Mutations in a minibinder against bacterial lipoprotein signal peptidase

The target is bacterial lipoprotein signal peptidase, a membrane enzyme that cleaves signal peptides from lipoprotein precursors. The site is a largely hydrophobic surface of helices bordered by loops, and the binder is a helical protein of 65 residues.

Target sequence: MGSRFRPYLTFWVVALVALAADLWTKWLVGRHLPFNTYFPEADGSGPLQLLPRLWIVHVGNKGAAWGLGSDHDVRPFLVLLALGVLFFVWRWRRPLLRELRGGQLAFGLFVGGTLGNVRDRVFGDHVVDFIDVHLPYYRFPAFNIADAGICVGVGLYLWLSYRQDAARRAALASHAGEDVPPGA

Starting binder sequence: MDKEEKAIFLFLLLLVQREEKFFFILSGDGDDNSEAYEIFSKFFDAAASGDNEKVLYYYLKFVFL

All structures and outcomes here are computational predictions, not measurements. Each round mutates the best design so far and is compared with it. Mutated residues are the binder's, and the partners they touch are the target's.

Round 1. Val16→Gln + Leu60→Phe. Val16, in helix 1, touches Leu81, Val85 and Phe110, while Leu60, in helix 4, has no lasting partner. With these mutations, binding would probably be about the same, so the starting design stays. Gln16 exchanges Leu81 for Ala82, and Phe60 makes no consistent contact. Glutamine's methylene groups may substitute adequately for valine.

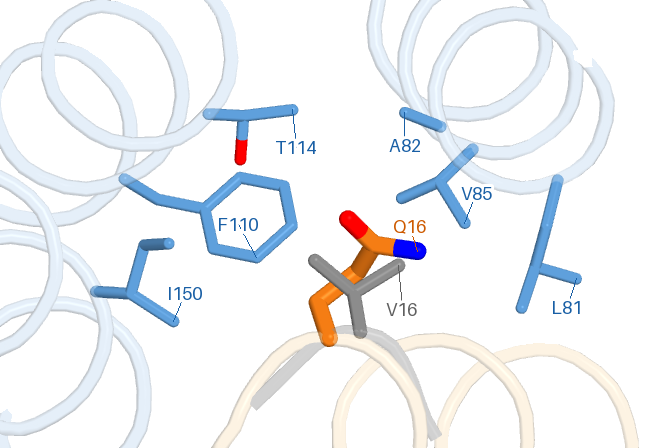
Val16→Gln near target Leu81, Ala82, Val85 and Phe110, with the old side chain gray, the new one orange and target residues blue. Only one of the repeated predictions is pictured each time, with dashes for its possible hydrogen bonds; the discussion ignores those that don't recur across predictions.

Round 2. Phe9→Arg + Glu19→Gln + Leu56→Thr. Phe9, in helix 1, lies against Phe88, Val89, Leu96, Phe107 and Tyr157. Glu19, in helix 2, touches Leu78 and forms a salt bridge with Arg121. Leu56, in helix 4, meets Leu158, Trp159 and Tyr162. In silico, these mutations should lower affinity sharply, and they are dropped. No reliable binding arrangement emerges. Placing a charge in the hydrophobic pocket around Phe9 is a plausible cause, though the other mutations may contribute.

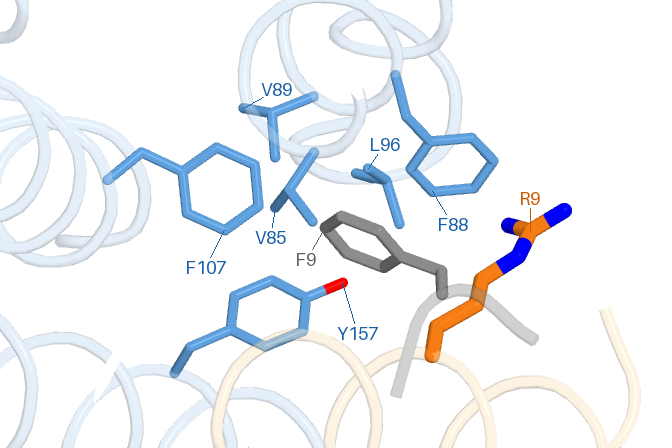
Phe9→Arg near target Phe88, Val89, Leu96, Phe107 and Tyr157.

Round 3. Leu10→Tyr + Val16→Gln + Gln17→Val. Along helix 1, Leu10 touches Tyr157, Val16 meets Leu81, Val85 and Phe110, and Gln17 meets Ile150 and Cys151. Predicted binding is greatly improved, and this becomes the best design so far. Tyr10 hydrogen-bonds to Tyr157 and also reaches Leu158, Val17 rests on Val154, and Gln16 sits as in round 1. Since Gln16 brought no evident gain there, the likelier contributors are Tyr10's ring and hydroxyl and Val17's match to a nonpolar surface.

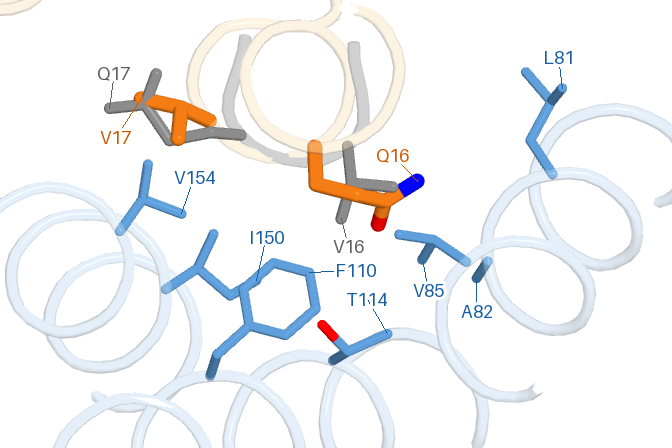
Val16→Gln + Gln17→Val near target Ala82, Val85, Phe110, Ile150 and Val154.

Round 4. Glu5→Ile + Phe24→Leu + Glu53→Asp. Glu5, in helix 1, touches Trp92; Phe24, in helix 2, touches Leu68; and Glu53, in helix 4, touches Tyr162. The complex is predicted to form less readily, so the variant is set aside. Ile5 only grazes Phe88, and Leu24 only grazes Trp66. Asp53 keeps Tyr162 and adds a salt bridge to Arg169, which apparently cannot offset the looser packing elsewhere.

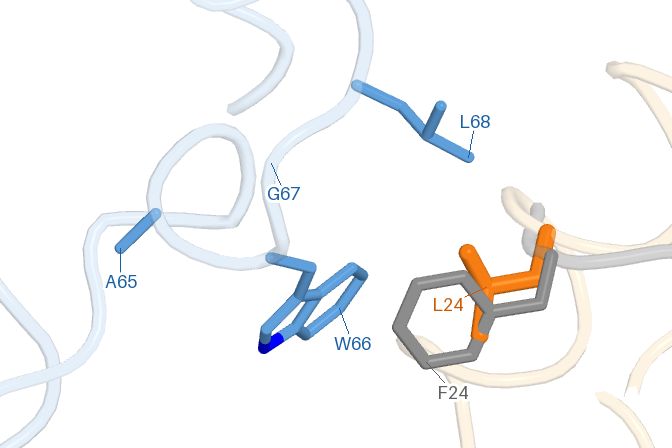
Phe24→Leu beside target Trp66, Gly67 and Leu68.

Round 5. Glu19→Asp + Glu20→Gly + Glu53→Leu. Glu19 contacts Leu78 and Arg121, its neighbour Glu20 brushes Trp66, and Glu53 touches Tyr162. The computed result for binding is approximate parity, and the round 3 design stays. Asp19 keeps the salt bridge and hydrogen-bonds to Asn61, but loses Leu78 and approaches the like charge of Asp147; these effects may cancel. Gly20 has no regular partner, and Leu53 preserves the Tyr162 contact.

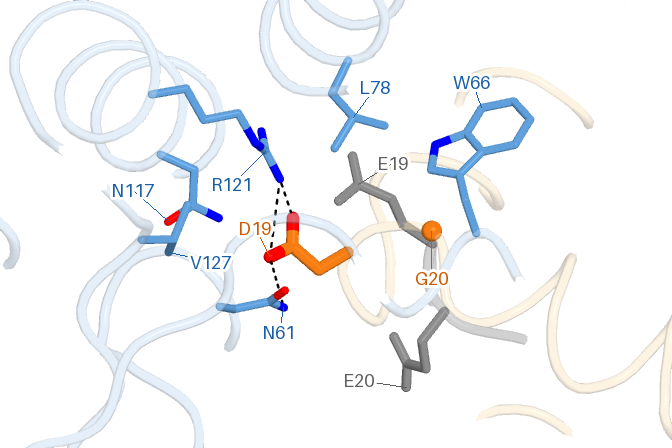
Glu19→Asp + Glu20→Gly near target Asn61, Trp66, Leu78 and Arg121.

Round 6. Val17→Ala + Tyr59→Leu + Leu65→Glu. Val17 touches Val154. Tyr59, in helix 4, hydrogen-bonds to the backbone of Cys151 and covers Val154, Gly155 and Leu158, while terminal Leu65 has no partner. This combination strongly disfavors predicted binding and is discarded. The binder is no longer placed with confidence. Shrinking two side chains over Val154 and removing the tyrosine hydroxyl probably undermines a central patch.

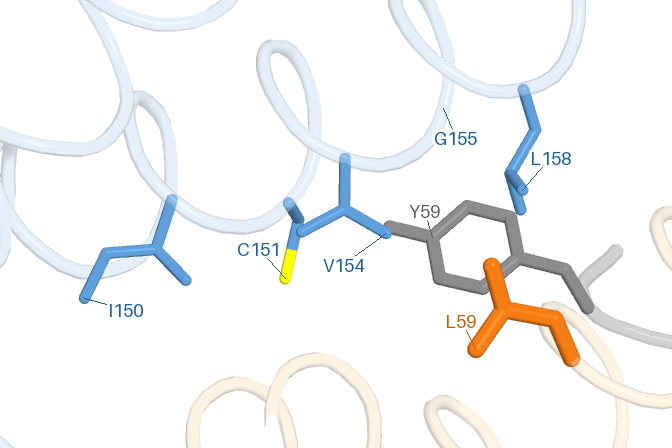
Tyr59→Leu near target Cys151, Val154, Gly155 and Leu158.

Round 7. Phe9→Glu + Glu20→Ala + Phe23→Met. Phe9 fills its pocket, which here includes Val85. Glu20 brushes Trp66, and Phe23, in helix 2, meets Trp66, Phe77 and Leu78. With these mutations, binding would probably be severely compromised, so none is kept. Glu9 retains Phe88 and Tyr157, hydrogen-bonding to the latter, but loses Val85, Val89, Leu96 and Phe107. Ala20 touches Trp66, and Met23 exchanges Trp66 for Val74. Together with round 2, this suggests that the pocket accepts neither charge well.

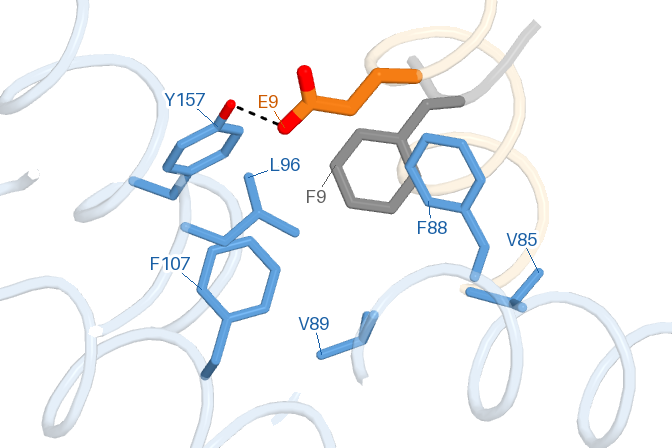
Phe9→Glu near target Val85, Phe88, Val89, Leu96, Phe107 and Tyr157.

Round 8. Glu19→Pro + Phe23→Leu. Glu19 contacts Leu78 and Arg121, and Phe23 contacts Trp66, Phe77 and Leu78. In silico, the pair should raise affinity, and it is carried forward. Pro19 keeps Leu78 without the salt bridge, and Leu23 meets Val74 and Leu78. Binder Ile8 gains Phe88, and binder Leu12 gains Leu81 and Phe88, although binder Met1 loses Phe88. Proline near the start of helix 2, the smaller leucine, or both may let helix 1 settle closer.

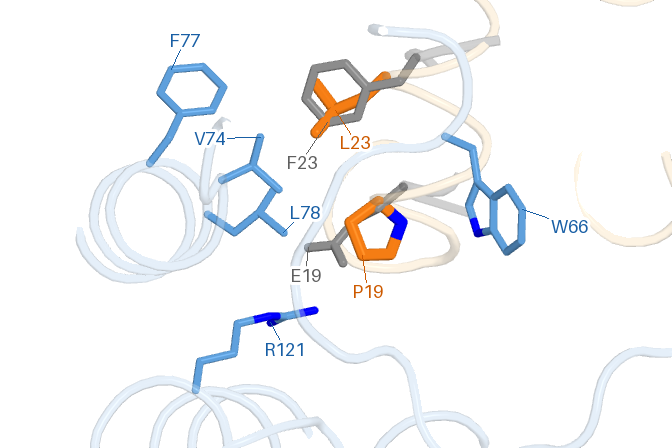
Glu19→Pro + Phe23→Leu near target Trp66, Val74, Phe77, Leu78 and Arg121.

Round 9. Leu15→His + Pro19→Val + Glu20→Asp. Leu15, in helix 1, touches Leu81, and Pro19 touches Leu78. Glu20 now meets Asn61 and forms a salt bridge with Arg121. Predicted binding is impaired, and the round 8 design stays. His15 and Val19 keep the same partners, but Asp20 loses both, probably because it is shorter. Binder Gln16 and Val17 also lose Val85 and Ile150, respectively, suggesting a shift in helix 1.

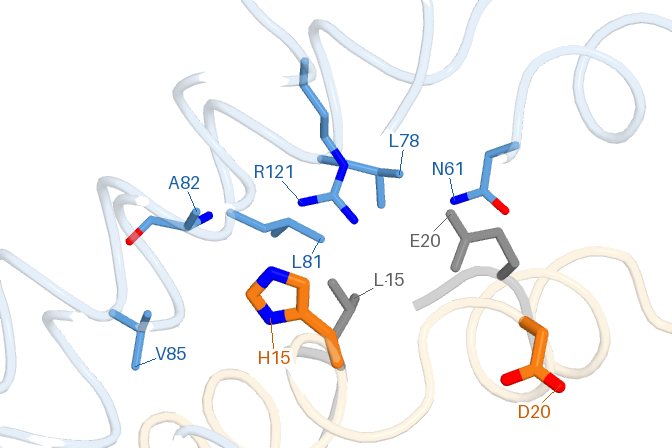
Leu15→His + Glu20→Asp near target Asn61, Leu81 and Arg121.

Round 10. Lys6→Arg + Phe24→Glu + Asn52→Glu. Lys6, in helix 1, has no lasting partner here. Phe24 touches Trp66, and Asn52, in helix 4, touches Tyr162. The complex is predicted to form about as readily, and the mutations are not adopted. Arg6 and Glu24 make no consistent contact, while Glu52 keeps Tyr162, reaches Asp165 and hydrogen-bonds to Ser161. These gains may balance the loss at Trp66 and binder Phe64's departure from Phe140.

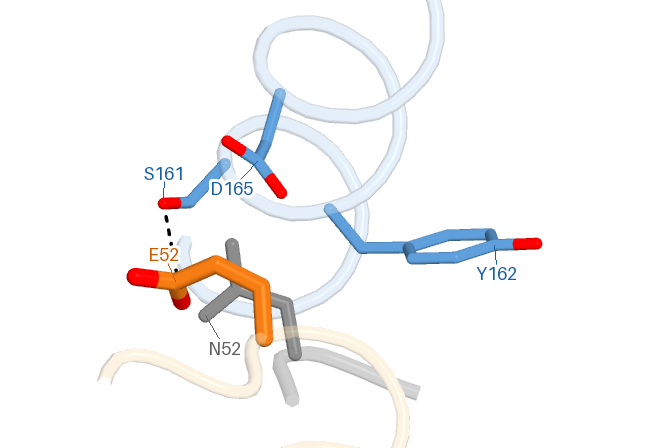
Asn52→Glu near target Ser161, Tyr162 and Asp165.

Round 11. Leu12→Tyr + Leu56→Asp. Leu12, in helix 1, lies against Leu81, Val85 and Phe88, and Leu56 against Trp159. The computed result is a loss in binding relative to the best design so far, which stays. Tyr12 retains only Val85, and Asp56 merely skims Leu158, Trp159 and Tyr162. The ring may fit poorly where leucine fitted, and a short carboxylate is probably ill suited to the hydrophobic face around Trp159.

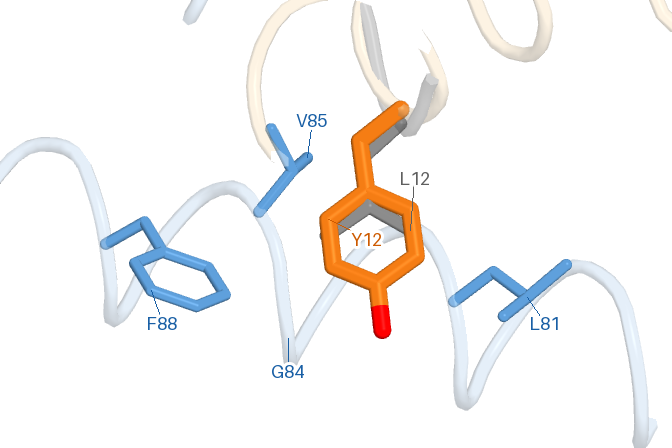
Leu12→Tyr near target Leu81, Gly84, Val85 and Phe88.

Round 12. Glu20→Arg + Asp29→Glu + Val55→Ala. Glu20 contacts Asn61 and Arg121, loop residue Asp29 touches Gly67, and Val55, in helix 4, touches Leu158. This combination favors predicted binding and becomes the best design so far. Arg20 gives up the salt bridge but lies against Asn61 and Trp66. Glu29 keeps Gly67, and Ala55 only grazes Leu158. Binder Asn52 gains Ser161 and a hydrogen bond to Asp165, while binder Leu56 gains Gly155. Arginine may suit the tryptophan ring, and alanine may let helix 4 approach, but neither effect is isolated.

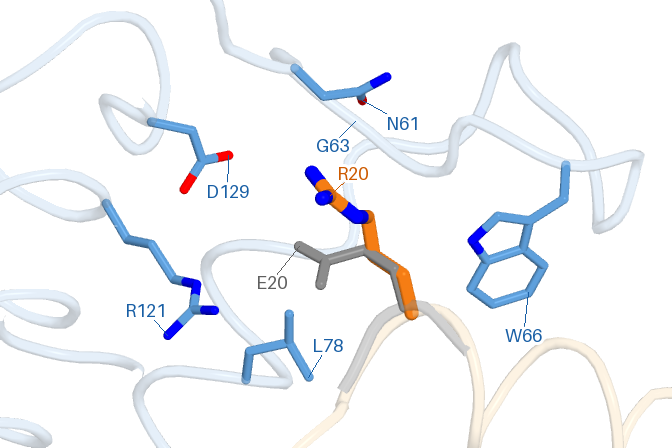
Glu20→Arg near target Asn61, Gly63, Trp66 and Arg121.

Round 13. Tyr10→His + Lys21→Ile + Leu56→Arg. Tyr10 hydrogen-bonds to Tyr157 and touches Leu158. Lys21, in helix 2, brushes Trp66, and Leu56 covers Gly155, Leu158 and Trp159. With these mutations, binding would probably be much weaker, so they are dropped. His10 keeps the hydrogen bond but loses Leu158, Arg56 retains only Trp159, and Ile21 has no regular partner. Reduced hydrophobic cover of Leu158 from both helices is a plausible cause.

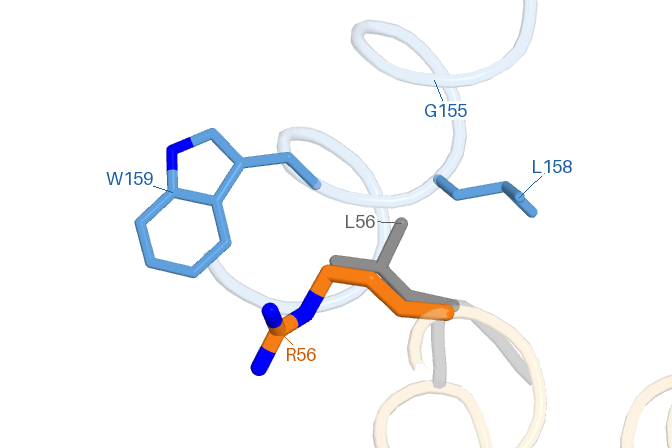
Leu56→Arg near target Gly155, Leu158 and Trp159.

Round 14. Ala7→Lys + Lys21→Leu + Leu65→Gln. Ala7, in helix 1, and Leu65 have no lasting partners, and Lys21 only brushes Trp66. In silico, these mutations should lower affinity sharply, and none is kept. The new side chains make no consistent contact. Elsewhere, binder Val17, Leu56 and Phe64 lose Cys151, Gly155 and Phe140, respectively, while binder Phe43 gains Leu158. Contacts at the mutated positions do not explain so large a loss.

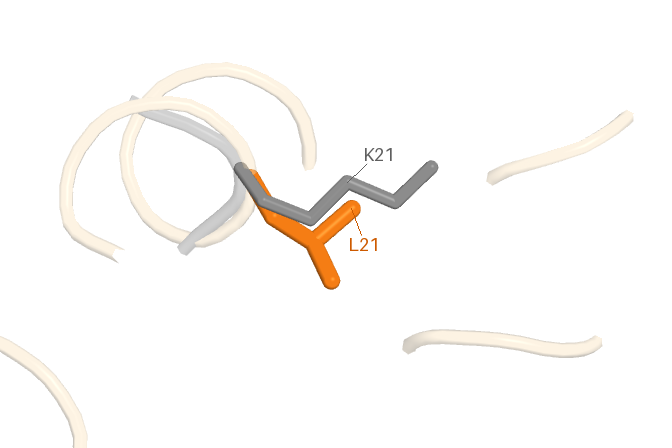
Lys21→Leu, with no target residue close enough to be drawn.

Round 15. Arg20→Asp + Asp31→Glu + Tyr57→Glu. Arg20 touches Asn61 and Trp66, whereas loop residue Asp31 and helix 4 residue Tyr57 have no regular partners. Predicted binding is impaired, and the round 12 design stays. Asp20 only skims Ala64, and neither glutamate engages the target. As in round 9, aspartate seems too short to hold this target loop.

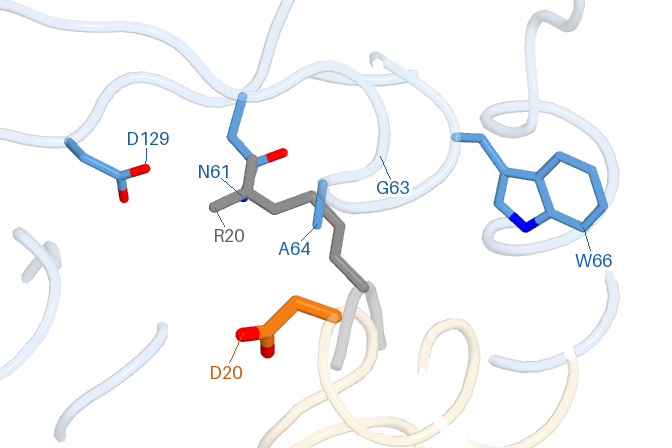
Arg20→Asp near target Asn61, Ala64 and Trp66.

Round 16. Tyr10→Val + Gln16→Tyr + Pro19→Met. Tyr10 contacts Tyr157 and Leu158, Gln16 meets Ala82, Val85 and Phe110, and Pro19 touches Leu78. The complex is predicted to form far less readily, and the variant is discarded. No dependable placement is found, so the cause is uncertain. Valine cannot supply Tyr10's hydrogen bond, and tyrosine may crowd the space that accepts valine or glutamine at position 16.

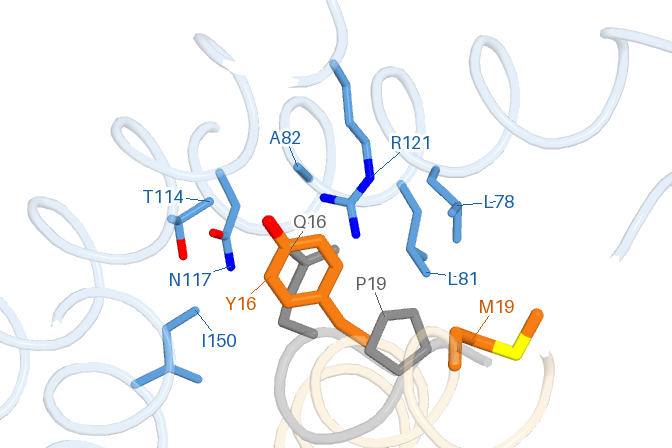
Gln16→Tyr + Pro19→Met near target Leu78, Leu81, Ala82 and Thr114.

The best design overall comes from round 12 and carries Leu10→Tyr + Val16→Gln + Gln17→Val + Glu19→Pro + Glu20→Arg + Phe23→Leu + Asp29→Glu + Val55→Ala. Its interface is modelled with confidence, and its predicted binding is far better than that of the starting design.

Final binder sequence: MDKEEKAIFYFLLLLQVRPRKFLFILSGEGDDNSEAYEIFSKFFDAAASGDNEKALYYYLKFVFL

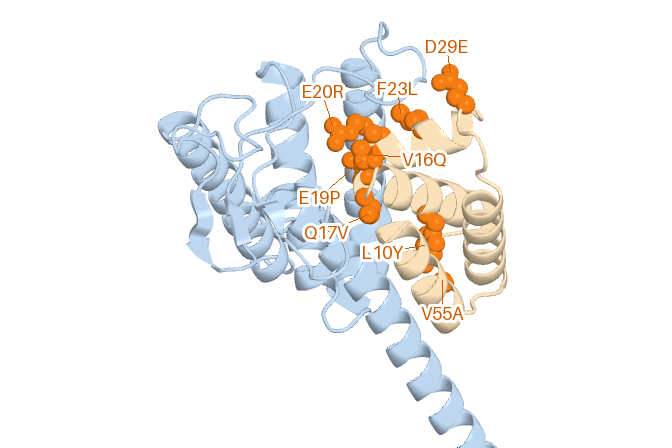
The final complex, with the target pale blue, the binder pale orange and side chains that differ from the start as orange spheres.

Because mutations were made in groups, preferences at single positions are inferences. The predictions favor hydrophobic packing from binder helices 1 and 4. In helix 1, Phe9 fills the pocket around target Phe88 and Phe107, Leu12 and Leu13 continue the nonpolar face, Val17 covers target Val154, and Tyr10 combines a hydrogen bond to target Tyr157 with packing against Leu158. In helix 4, Leu56 covers target Leu158 and Trp159, and Tyr59 lies over Val154 while hydrogen-bonding to the Cys151 backbone. In helix 2, the favored set is Pro19 and Leu23 beside target Leu78, with Arg20 against Trp66; a salt bridge to target Arg121 appears dispensable.

The predictions disfavor variants with a charge at binder position 9, polar or charged residues at 56, smaller replacements for Tyr10 or for Val17 and Tyr59, tyrosine at 12 or 16, and aspartate at 20. Both hydrophobic replacements of binder Lys21 also accompany large predicted losses, so even positions with little target contact warrant caution.